# Supplementary Note: Substitutions in a Minibinder Against Protein FliS

The target is protein FliS from *Planctomicrobium piriforme*; the sequence may be one domain of it.

Target sequence: MIGLNLLRAKARDMHPHLAYRRSAQSAWTRIDMLLAIYNAAIESMDSGIDLLNRHDSQAYPSAQLRTSQLLLLLLDGIDPDSAEVSARIRDLCIFCFSQISTPSIENWTNAREVLATLRDGFEAIRAEGVRLEAEGVIPQLSMSASHTVLHA

Starting binder sequence: MIEKEFKKKKKKVKKLTKKYPKNSPEVKEILKAVKDSLSDKSEEIIEVIKSMSLASLLMIEFLVKDLGMSKDELKEIVSEEELDKYFNQ

Computed backbone of the complex, before any changes:
């Protein structure tokens, strides 16, 4: 199965923190998971922009589909009622979805700039997010959690 | 079921895109407000991270196909009920 192994190798080579998170000893944090999705979406946008620059009309539909799927994943993970900023992030992702629906380098670049700005913002607070999850302020991703209450 | 879920969410989002013209200057204002919130109001951003849903079929698809997570690794972060929905398709 060349395709699956190649995809995993490419993810490690192109996204060092993805390769870091594949370690069996690493616990995924919520903020690193969010950053992984943003980075995958930006990578897909870069691929689409490159395909538009090269006029590769055969490969473009697949990049557009993948980018759409990643934007929908981001949108699916947002509760717009949880905070005022949550609704704003949702609106920005809807804008990005609209922009990449046109085979236009300008529109795709607009979407990329928005996502990159969001990604950079979450990256700047990454260490705090990791710390807060370790402290239990942010619930850990592990639902079978090392923090199982045994005091009953 | 993943394709049906994707189509449902795509249709929902298409309705929402009618609120946002392609070249709306409002997008720049919204982006600036979010940037300021990311810089200054980490407590609101913490709520964004806390409220992130990991139970969706789209999320599990990403974890499996993009991150290469095994079913055993997924058991640590997704309920068995949601895993059964995904793997029993």
């Amino acid at each position: 199965m060349i395709g699956l192994n190649l995809l995993r190798a490419k993810a490690r080579d192109m996204h060092p923190h993805l390769a870091y998170r594949r370690s069996a000893q690493s616990a995924w944090t919520r903020i690193d998971m969010l950053l992984a999705i943003y980075n995958a979406a930006i990578e897909s946008m870069d691929s689409g922009i490159d395909l538009l620059n090269r006029h590769d009309s055969q490969a473009y539909p697949s990049a557009q589909l993948r980018t759409s799927q990643l934007l929908l994943l981001l949108l699916d993970g947002i509760d717009p009622d949880s905070a005022e900023v949550s609704a704003r992030i949702r609106d920005l992702c809807i804008f990005c979805f609209s922009q990449i629906s046109t085979p236009s380098i300008e529109n795709w670049t607009n979407a990329r700039e928005v996502l990159a700005t969001l990604r950079d913002g979450f990256e700047a607070i990454r260490a705090e997010g990791v710390r807060l999850e370790a402290e239990g302020v942010i619930p850990q991703l592990s639902m079978s959690a090392s923090h199982t209450v045994l005091h009953a | 079921m993943i394709e049906k879920e994707f189509k449902k969410k795509k249709k929902k989002v298409k309705k929402l895109t009618k609120k946002y013209p392609k070249n709306s200057p409002e997008v720049k204002e919204i982006l600036k407000a979010v940037k300021d919130s990311l810089s200054d109001k980490s407590e609101e951003i913490i709520e964004v991270i806390k409220s992130m849903s990991l139970a969706s079929l789209l999320m599990i698809e990403f974890l499996v196909k993009d991150l290469g997570m095994s079913k055993d690794e997924l058991k640590e972060i997704v309920s068995e009920e949601e895993l059964d929905k995904y793997f029993n398709q």

All structures here, and every reported gain, loss or absence of change in binding, are computational estimates rather than measurements.

## V13I + I30N

Binder V13, in helix 1, packs against target L72, L75 and F97. Binder I30, in helix 2, lies against target R88 and L92. The variant lengthens the first side chain and makes the second polar.

Should V13I + I30N be made, recognition of the target is predicted to continue unaltered. The running best keeps V13 and I30. I13 holds the same three neighbors, while N30 stays against R88 and L92 and adds a hydrogen bond to R88. That bond may offset the loss of greasy surface at position 30, though the paired test cannot separate the two substitutions.

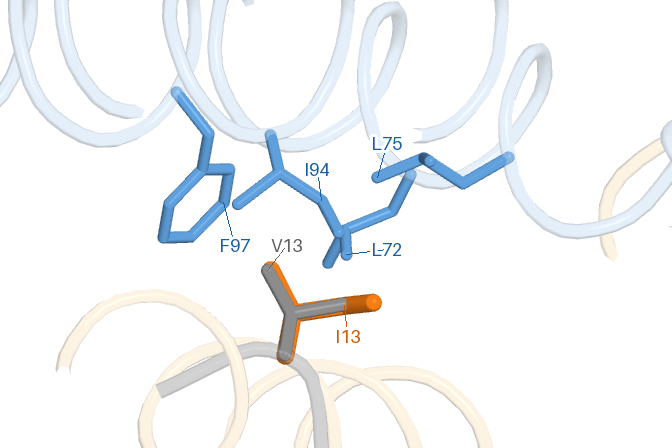
Close-up of V13I, with the old side chain in gray, the new one in orange and target residues L72, L75, I94 and F97 in blue. Throughout, dashed lines are the polar contacts of just the one model drawn; the description keeps to bonds found in a majority of the models.

## K10Y + L38F

Binder K10, in helix 1, rests its side chain on target F97. Binder L38, near the end of helix 2, packs against target G121 and F122. Both positions receive aromatic residues.

In silico, the K10Y + L38F variant's affinity improves over the running best, and both substitutions are carried forward. Y10 still meets F97, and F38 still meets G121 and F122. Aromatic side chains suit these partly aromatic surfaces, which may explain the gain, but its division between the two positions is unknown.

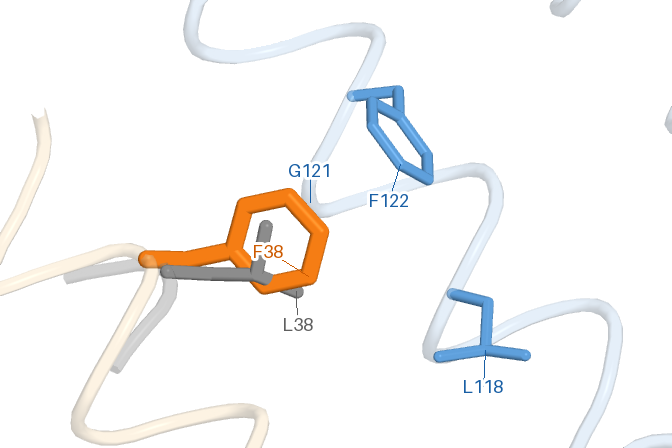
Close-up of L38F, with target residues L118, G121 and F122 drawn.

## E44M + L63N

Binder E44, at the start of helix 3, touches target A83 and V85, with its negative charge close to that of target E84. Binder L63, in helix 4, packs against target M33. The variant places methionine at 44 and asparagine at 63.

Binding to the target under E44M + L63N is predicted to be severely impaired, so E44 and L63 stay. M44 contacts A83, E84 and V85, but N63 has no lasting target contact, and the modeled binding pose shifts. Losing a hydrophobic contact at 63 is a plausible contributor; the pair does not isolate it.

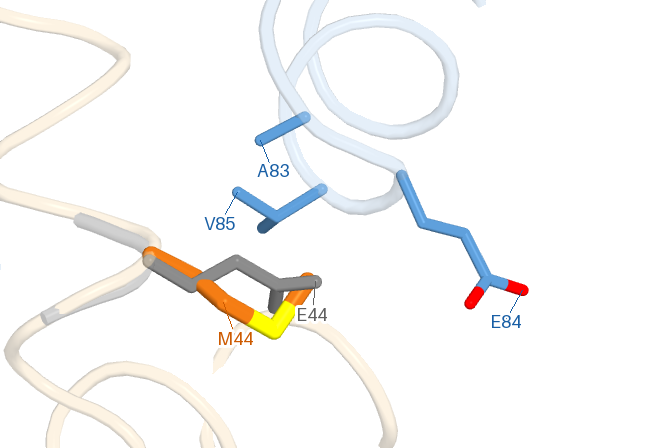
Close-up of E44M, with target residues A83, E84 and V85 drawn.

## A55D

Binder A55 sits in the loop before helix 4. It packs on target L150 and shares a backbone-to-backbone hydrogen bond with it. Aspartate replaces the small, neutral alanine with an acidic side chain.

Modeling suggests that, upon A55D, the binder gains affinity for the target; the running best now carries D55. Yet D55 keeps no steady contact with the target, and the L150 interactions disappear. Elsewhere, binder E44 gains a hydrogen bond to the backbone of target V85, while binder I45 loses contact with target F122 and I125. These mixed changes do not explain the gain.

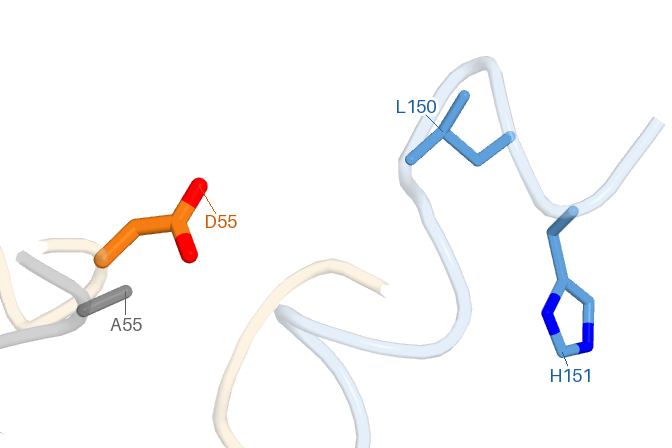
Close-up of A55D, with target residues L150 and H151 drawn.

## E44L

In the running best, binder E44 packs on target A83 and V85, and its side chain hydrogen-bonds to the backbone of V85. It also remains near the like-charged E84. Leucine removes both the charge and the hydrogen-bonding group.

If the binder undergoes E44L, its complex with the target is expected to form as readily. E44 is retained. L44 touches only A83, although the neighboring binder residue I45 regains F122 and I125. Losing a hydrogen bond while relieving a like-charge approach may roughly balance out.

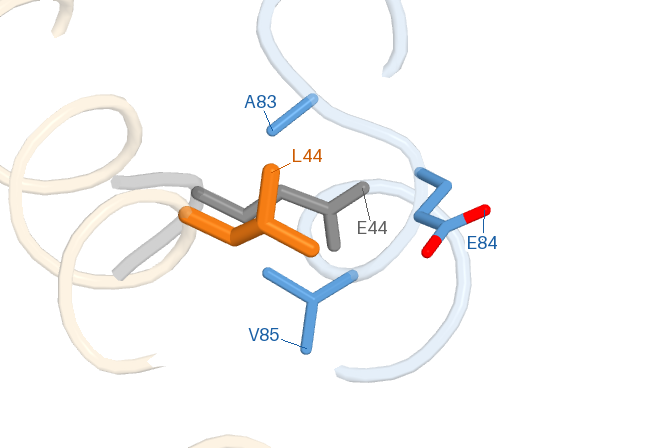
Close-up of E44L, with target residues A83, E84 and V85 drawn.

## F38N

Binder F38, in helix 2, now packs against target G121, F122 and I125. Asparagine is smaller and polar.

In the presence of F38N, predicted binding to the target appears greatly diminished, and F38 stays in the running best. N38 reaches only G121. Binder I45 picks up F122 and I125, but this does not rescue the prediction. The likely reason is that a short polar side chain cannot replace the hydrophobic surface lost at position 38.

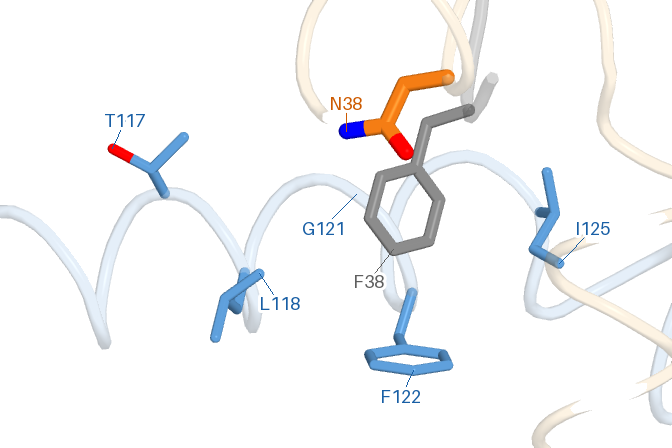
Close-up of F38N, with target residues T117, L118, G121, F122 and I125 drawn.

## E44D

Binder E44 again starts with its A83 and V85 contacts, its hydrogen bond to the V85 backbone and its proximity to E84. Aspartate keeps the negative charge on a shorter side chain.

Should E44D be made, recognition of the target is predicted to continue unaltered, and the running best retains E44. D44 touches only A83; the hydrogen bond and the close approach to E84 are both gone. As with leucine, a favorable and an unfavorable interaction disappear together, which may leave little net effect.

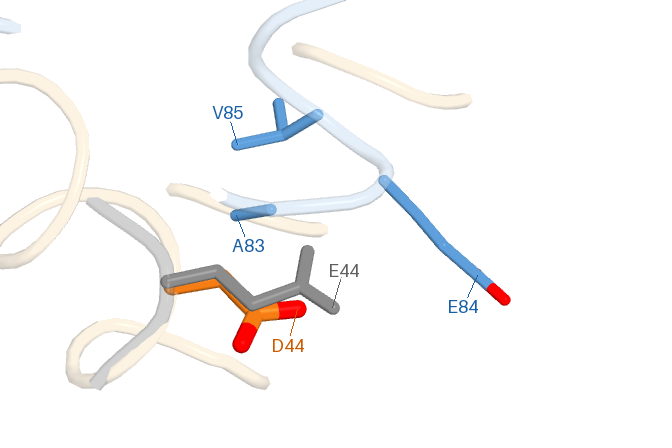
Close-up of E44D, with target residues A83, E84 and V85 drawn.

## E76Y

Binder E76, in helix 5, makes only marginal contact with target L141 and S142. Tyrosine exchanges its acidic group for a large aromatic ring.

In silico, the E76Y variant's affinity is on par with the running best, which keeps E76. Y76 grazes S142 alone, so the added bulk finds little to pack against. This suggests a peripheral position where size by itself earns little.

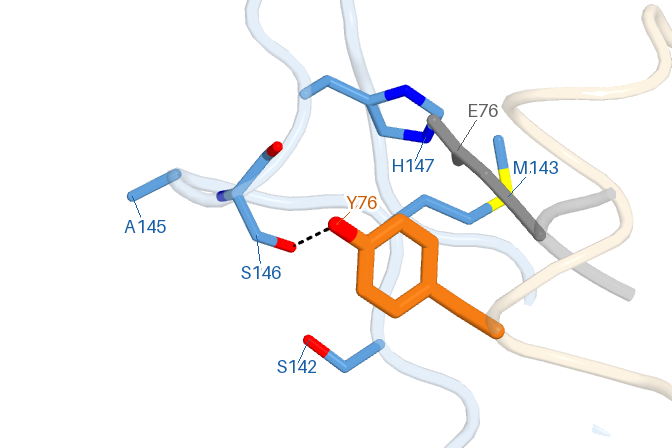
Close-up of E76Y, with target residues S142, M143, A145, S146 and H147 drawn.

## E80N

Binder E80, in helix 6, has no stable contact with the target. Asparagine removes its negative charge and shortens the side chain.

Binding to the target under E80N is predicted to be preserved, and E80 remains in the running best. N80 is equally free of steady target contacts. The likely explanation is simple: neither side chain takes a direct part in the interface.

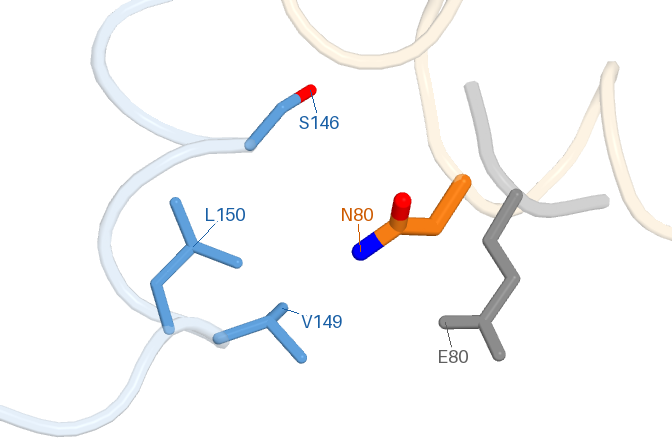
Close-up of E80N, with target residues S146, V149 and L150 drawn.

## I46V

Binder I46, in helix 3, packs against target L132 and I138. Valine is slightly smaller but still hydrophobic and branched.

Modeling suggests that, upon I46V, the binder retains its affinity for the target. I46 is kept. V46 preserves both contacts, even though binder E44 loses its hydrogen bond to the V85 backbone. The close match in shape and greasiness probably accounts for the tolerance.

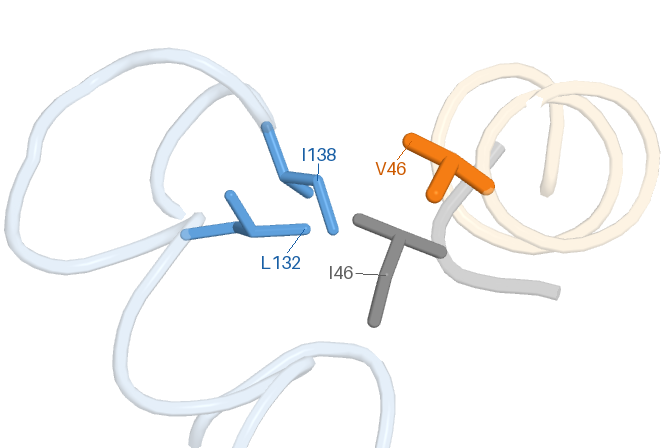
Close-up of I46V, with target residues L132 and I138 drawn.

## E44V

At the start of helix 3, binder E44 still contacts target A83 and V85, hydrogen-bonds to the V85 backbone and lies near E84. Valine offers a compact, uncharged alternative.

If the binder undergoes E44V, its complex with the target is expected to form as readily, so E44 remains. V44 packs on V85 but not A83, and the hydrogen bond and nearby like charge are absent. The same trade seen with leucine and aspartate may apply: one helpful and one unhelpful interaction vanish together.

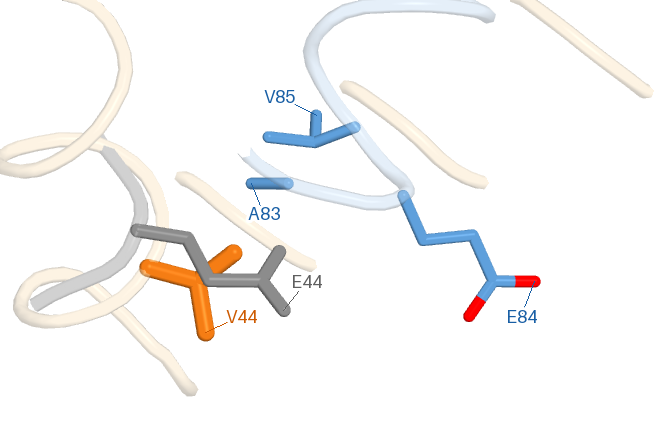
Close-up of E44V, with target residues A83, E84 and V85 drawn.

## F62L

Binder F62, in helix 4, packs among target A36, I37, A40, L70 and L73. Leucine is also hydrophobic, but smaller and without an aromatic ring.

In the presence of F62L, predicted binding to the target appears greatly diminished; the running best keeps F62. L62 still meets L70 and L73 but loses A36, I37 and A40. Its smaller size probably leaves this broad hydrophobic surface underfilled. A new hydrogen bond from the backbone of binder K50 to target R30 does not compensate.

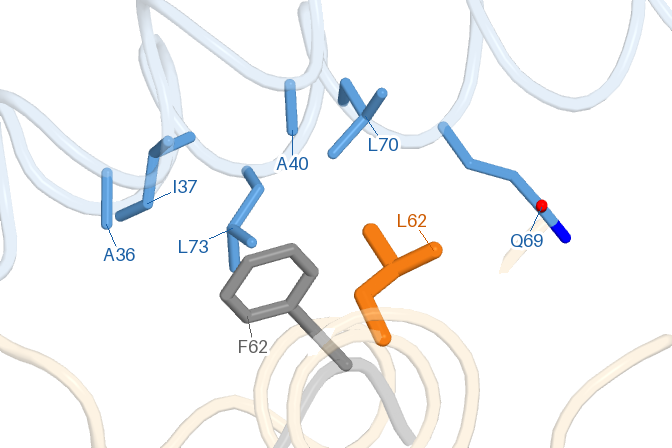
Close-up of F62L, with target residues A36, I37, A40, Q69, L70 and L73 drawn.

## M69I

Binder M69, in the loop after helix 4, packs on target W28. Isoleucine keeps the position hydrophobic but branches the side chain.

Should M69I be made, recognition of the target is predicted to continue unaltered, and M69 stays. I69 maintains the W28 contact. Either hydrophobic side chain appears able to cover this aromatic residue.

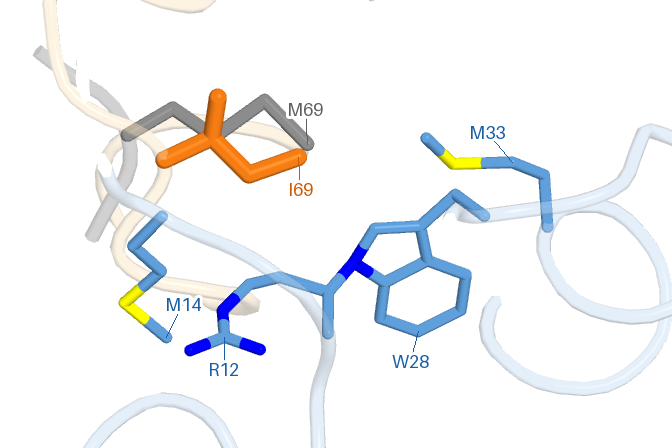
Close-up of M69I, with target residues R12, M14, W28 and M33 drawn.

## T17S + K22R

Binder T17, in helix 1, packs on target I94 and S98. Binder K22, in the following loop, lightly touches target F95 and S98. Serine removes a methyl group at 17, while arginine preserves the positive charge at 22.

In silico, the T17S + K22R variant's affinity is on par with the running best, which retains T17 and K22. S17 only brushes I94 and S98, and R22 makes no durable target contact. These edge contacts may contribute little, though only the pair is tested.

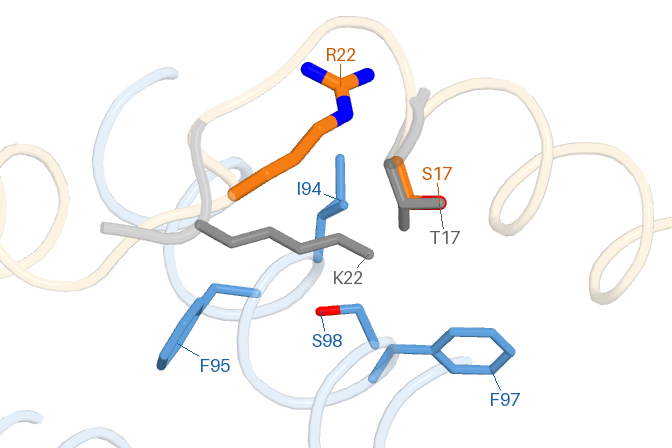
Close-up of T17S and K22R, with target residues I94, F95, F97 and S98 drawn.

## M59A

Binder M59, in helix 4, packs against target I37 and L73. Alanine cuts the long, flexible side chain back to a methyl group.

Binding to the target under M59A is predicted to be improved, and A59 enters the running best. A59 has only a faint contact with L73, while binder L67 gains target M33. Relief of crowding is possible, but the contacts do not establish why less local packing gives a better prediction.

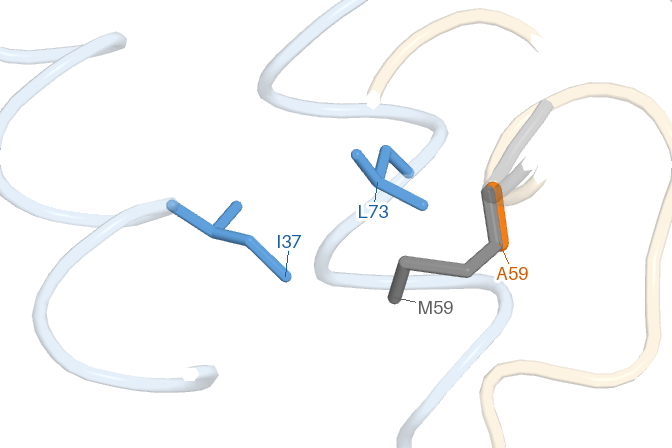
Close-up of M59A, with target residues I37 and L73 drawn.

## L31A

Binder L31, in helix 2, packs against target L92, V114 and T117. Alanine is much smaller but remains nonpolar and compatible with a helix.

Modeling suggests that, upon L31A, the binder retains its affinity for the target. L31 stays in place. A31 keeps all three neighbors, although binder I30 and A33 lose target R88 and V34 loses V85. The preserved local contacts may explain the tolerance.

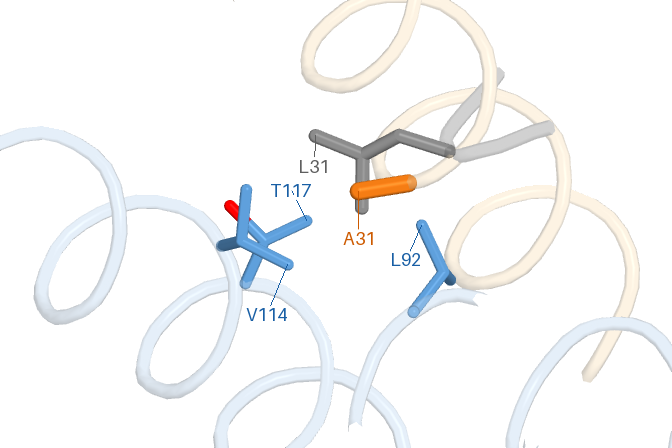
Close-up of L31A, with target residues L92, V114 and T117 drawn.

## L31P

The same binder residue, L31, begins with its L92, V114 and T117 contacts. Proline is nonpolar too, but its ring restricts the backbone.

If the binder undergoes L31P, its complex with the target is expected to form less readily, so L31 is retained. P31 only skims T117. The more distant losses match those with alanine, so they do not distinguish the two outcomes. Proline's poor fit within a helix is the likelier reason.

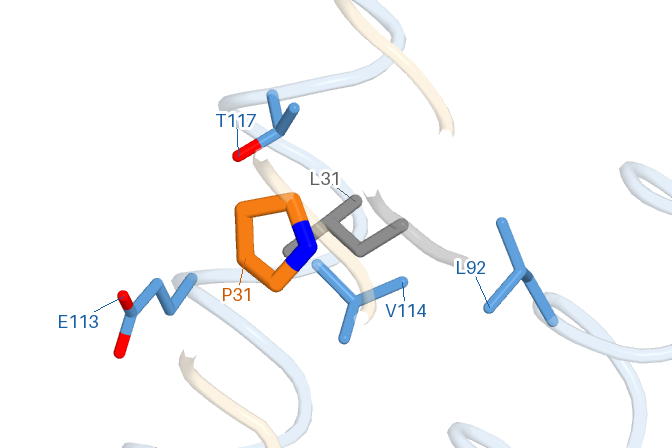
Close-up of L31P, with target residues L92, E113, V114 and T117 drawn.

## Y20H

Binder Y20, in the loop after helix 1, hydrogen-bonds to target D91 and packs on D91 and I94. Histidine is smaller, though still aromatic and polar.

In the presence of Y20H, predicted binding to the target appears unaffected, and the running best keeps Y20. H20 packs on D91 but loses the hydrogen bond and the I94 contact. The remaining contact may suffice at this position.

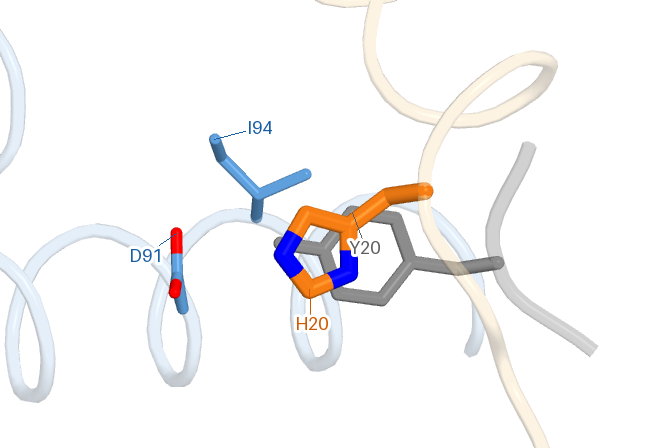
Close-up of Y20H, with target residues D91 and I94 drawn.

## Overall Best Design

The overall best combines K10Y, L38F, A55D and M59A. Its predicted binding is far better than that of the starting design, and its modeled interface is confident.

Final binder sequence: MIEKEFKKKYKKVKKLTKKYPKNSPEVKEILKAVKDSFSDKSEEIIEVIKSMSLDSLLAIEFLVKDLGMSKDELKEIVSEEELDKYFNQ

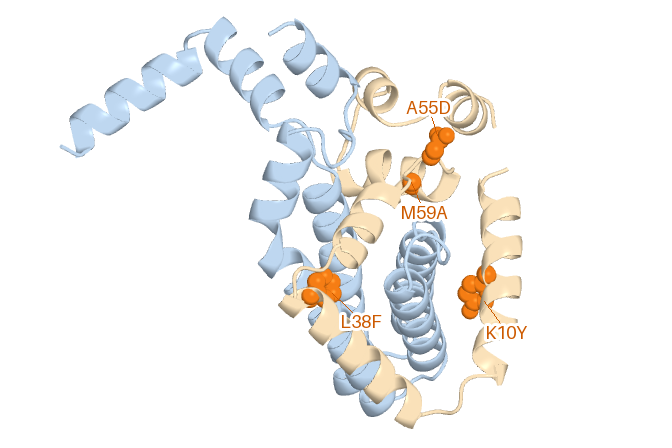
The whole final complex, with the target pale blue, the binder pale orange and side chains that differ from the start shown as orange spheres.

## What This Target Wants From a Binder

The predictions favor a broad hydrophobic interface with large side chains at its key contacts. Position 62 has the clearest requirement: phenylalanine spans target A36, I37, A40, L70 and L73, and even leucine is predicted to be much worse. Position 38 also favors a large hydrophobic residue against G121, F122 and I125. Asparagine fails there in the predictions; phenylalanine's advantage over leucine is less certain because it arrived with K10Y.

Elsewhere, the need is looser. Position 46 accepts isoleucine or valine against L132 and I138, and position 69 accepts methionine or isoleucine against W28. Position 31 tolerates leucine or alanine, but proline within that helix is best avoided. Leucine at 63 is a sensible choice against M33, although the damage seen with L63N cannot be separated from E44M.

More contact is not always better. Alanine at 59 and aspartate at 55 are both favored despite losing local contacts. Position 44 tolerates glutamate, aspartate, leucine or valine; methionine was tried only alongside L63N. Histidine can replace tyrosine at 20, while changes at 76 and 80 offer little predicted return.

Polar contacts complement this greasy core. In the final model, binder K9 forms a salt bridge with target D76, and binder D66 forms one with target R66. Keeping these opposite charges is reasonable, but neither position was tested. Overall, the predictions favor preserving the large hydrophobic contacts at 38 and 62, avoiding helix-breaking changes at 31, and not adding bulk merely to fill space.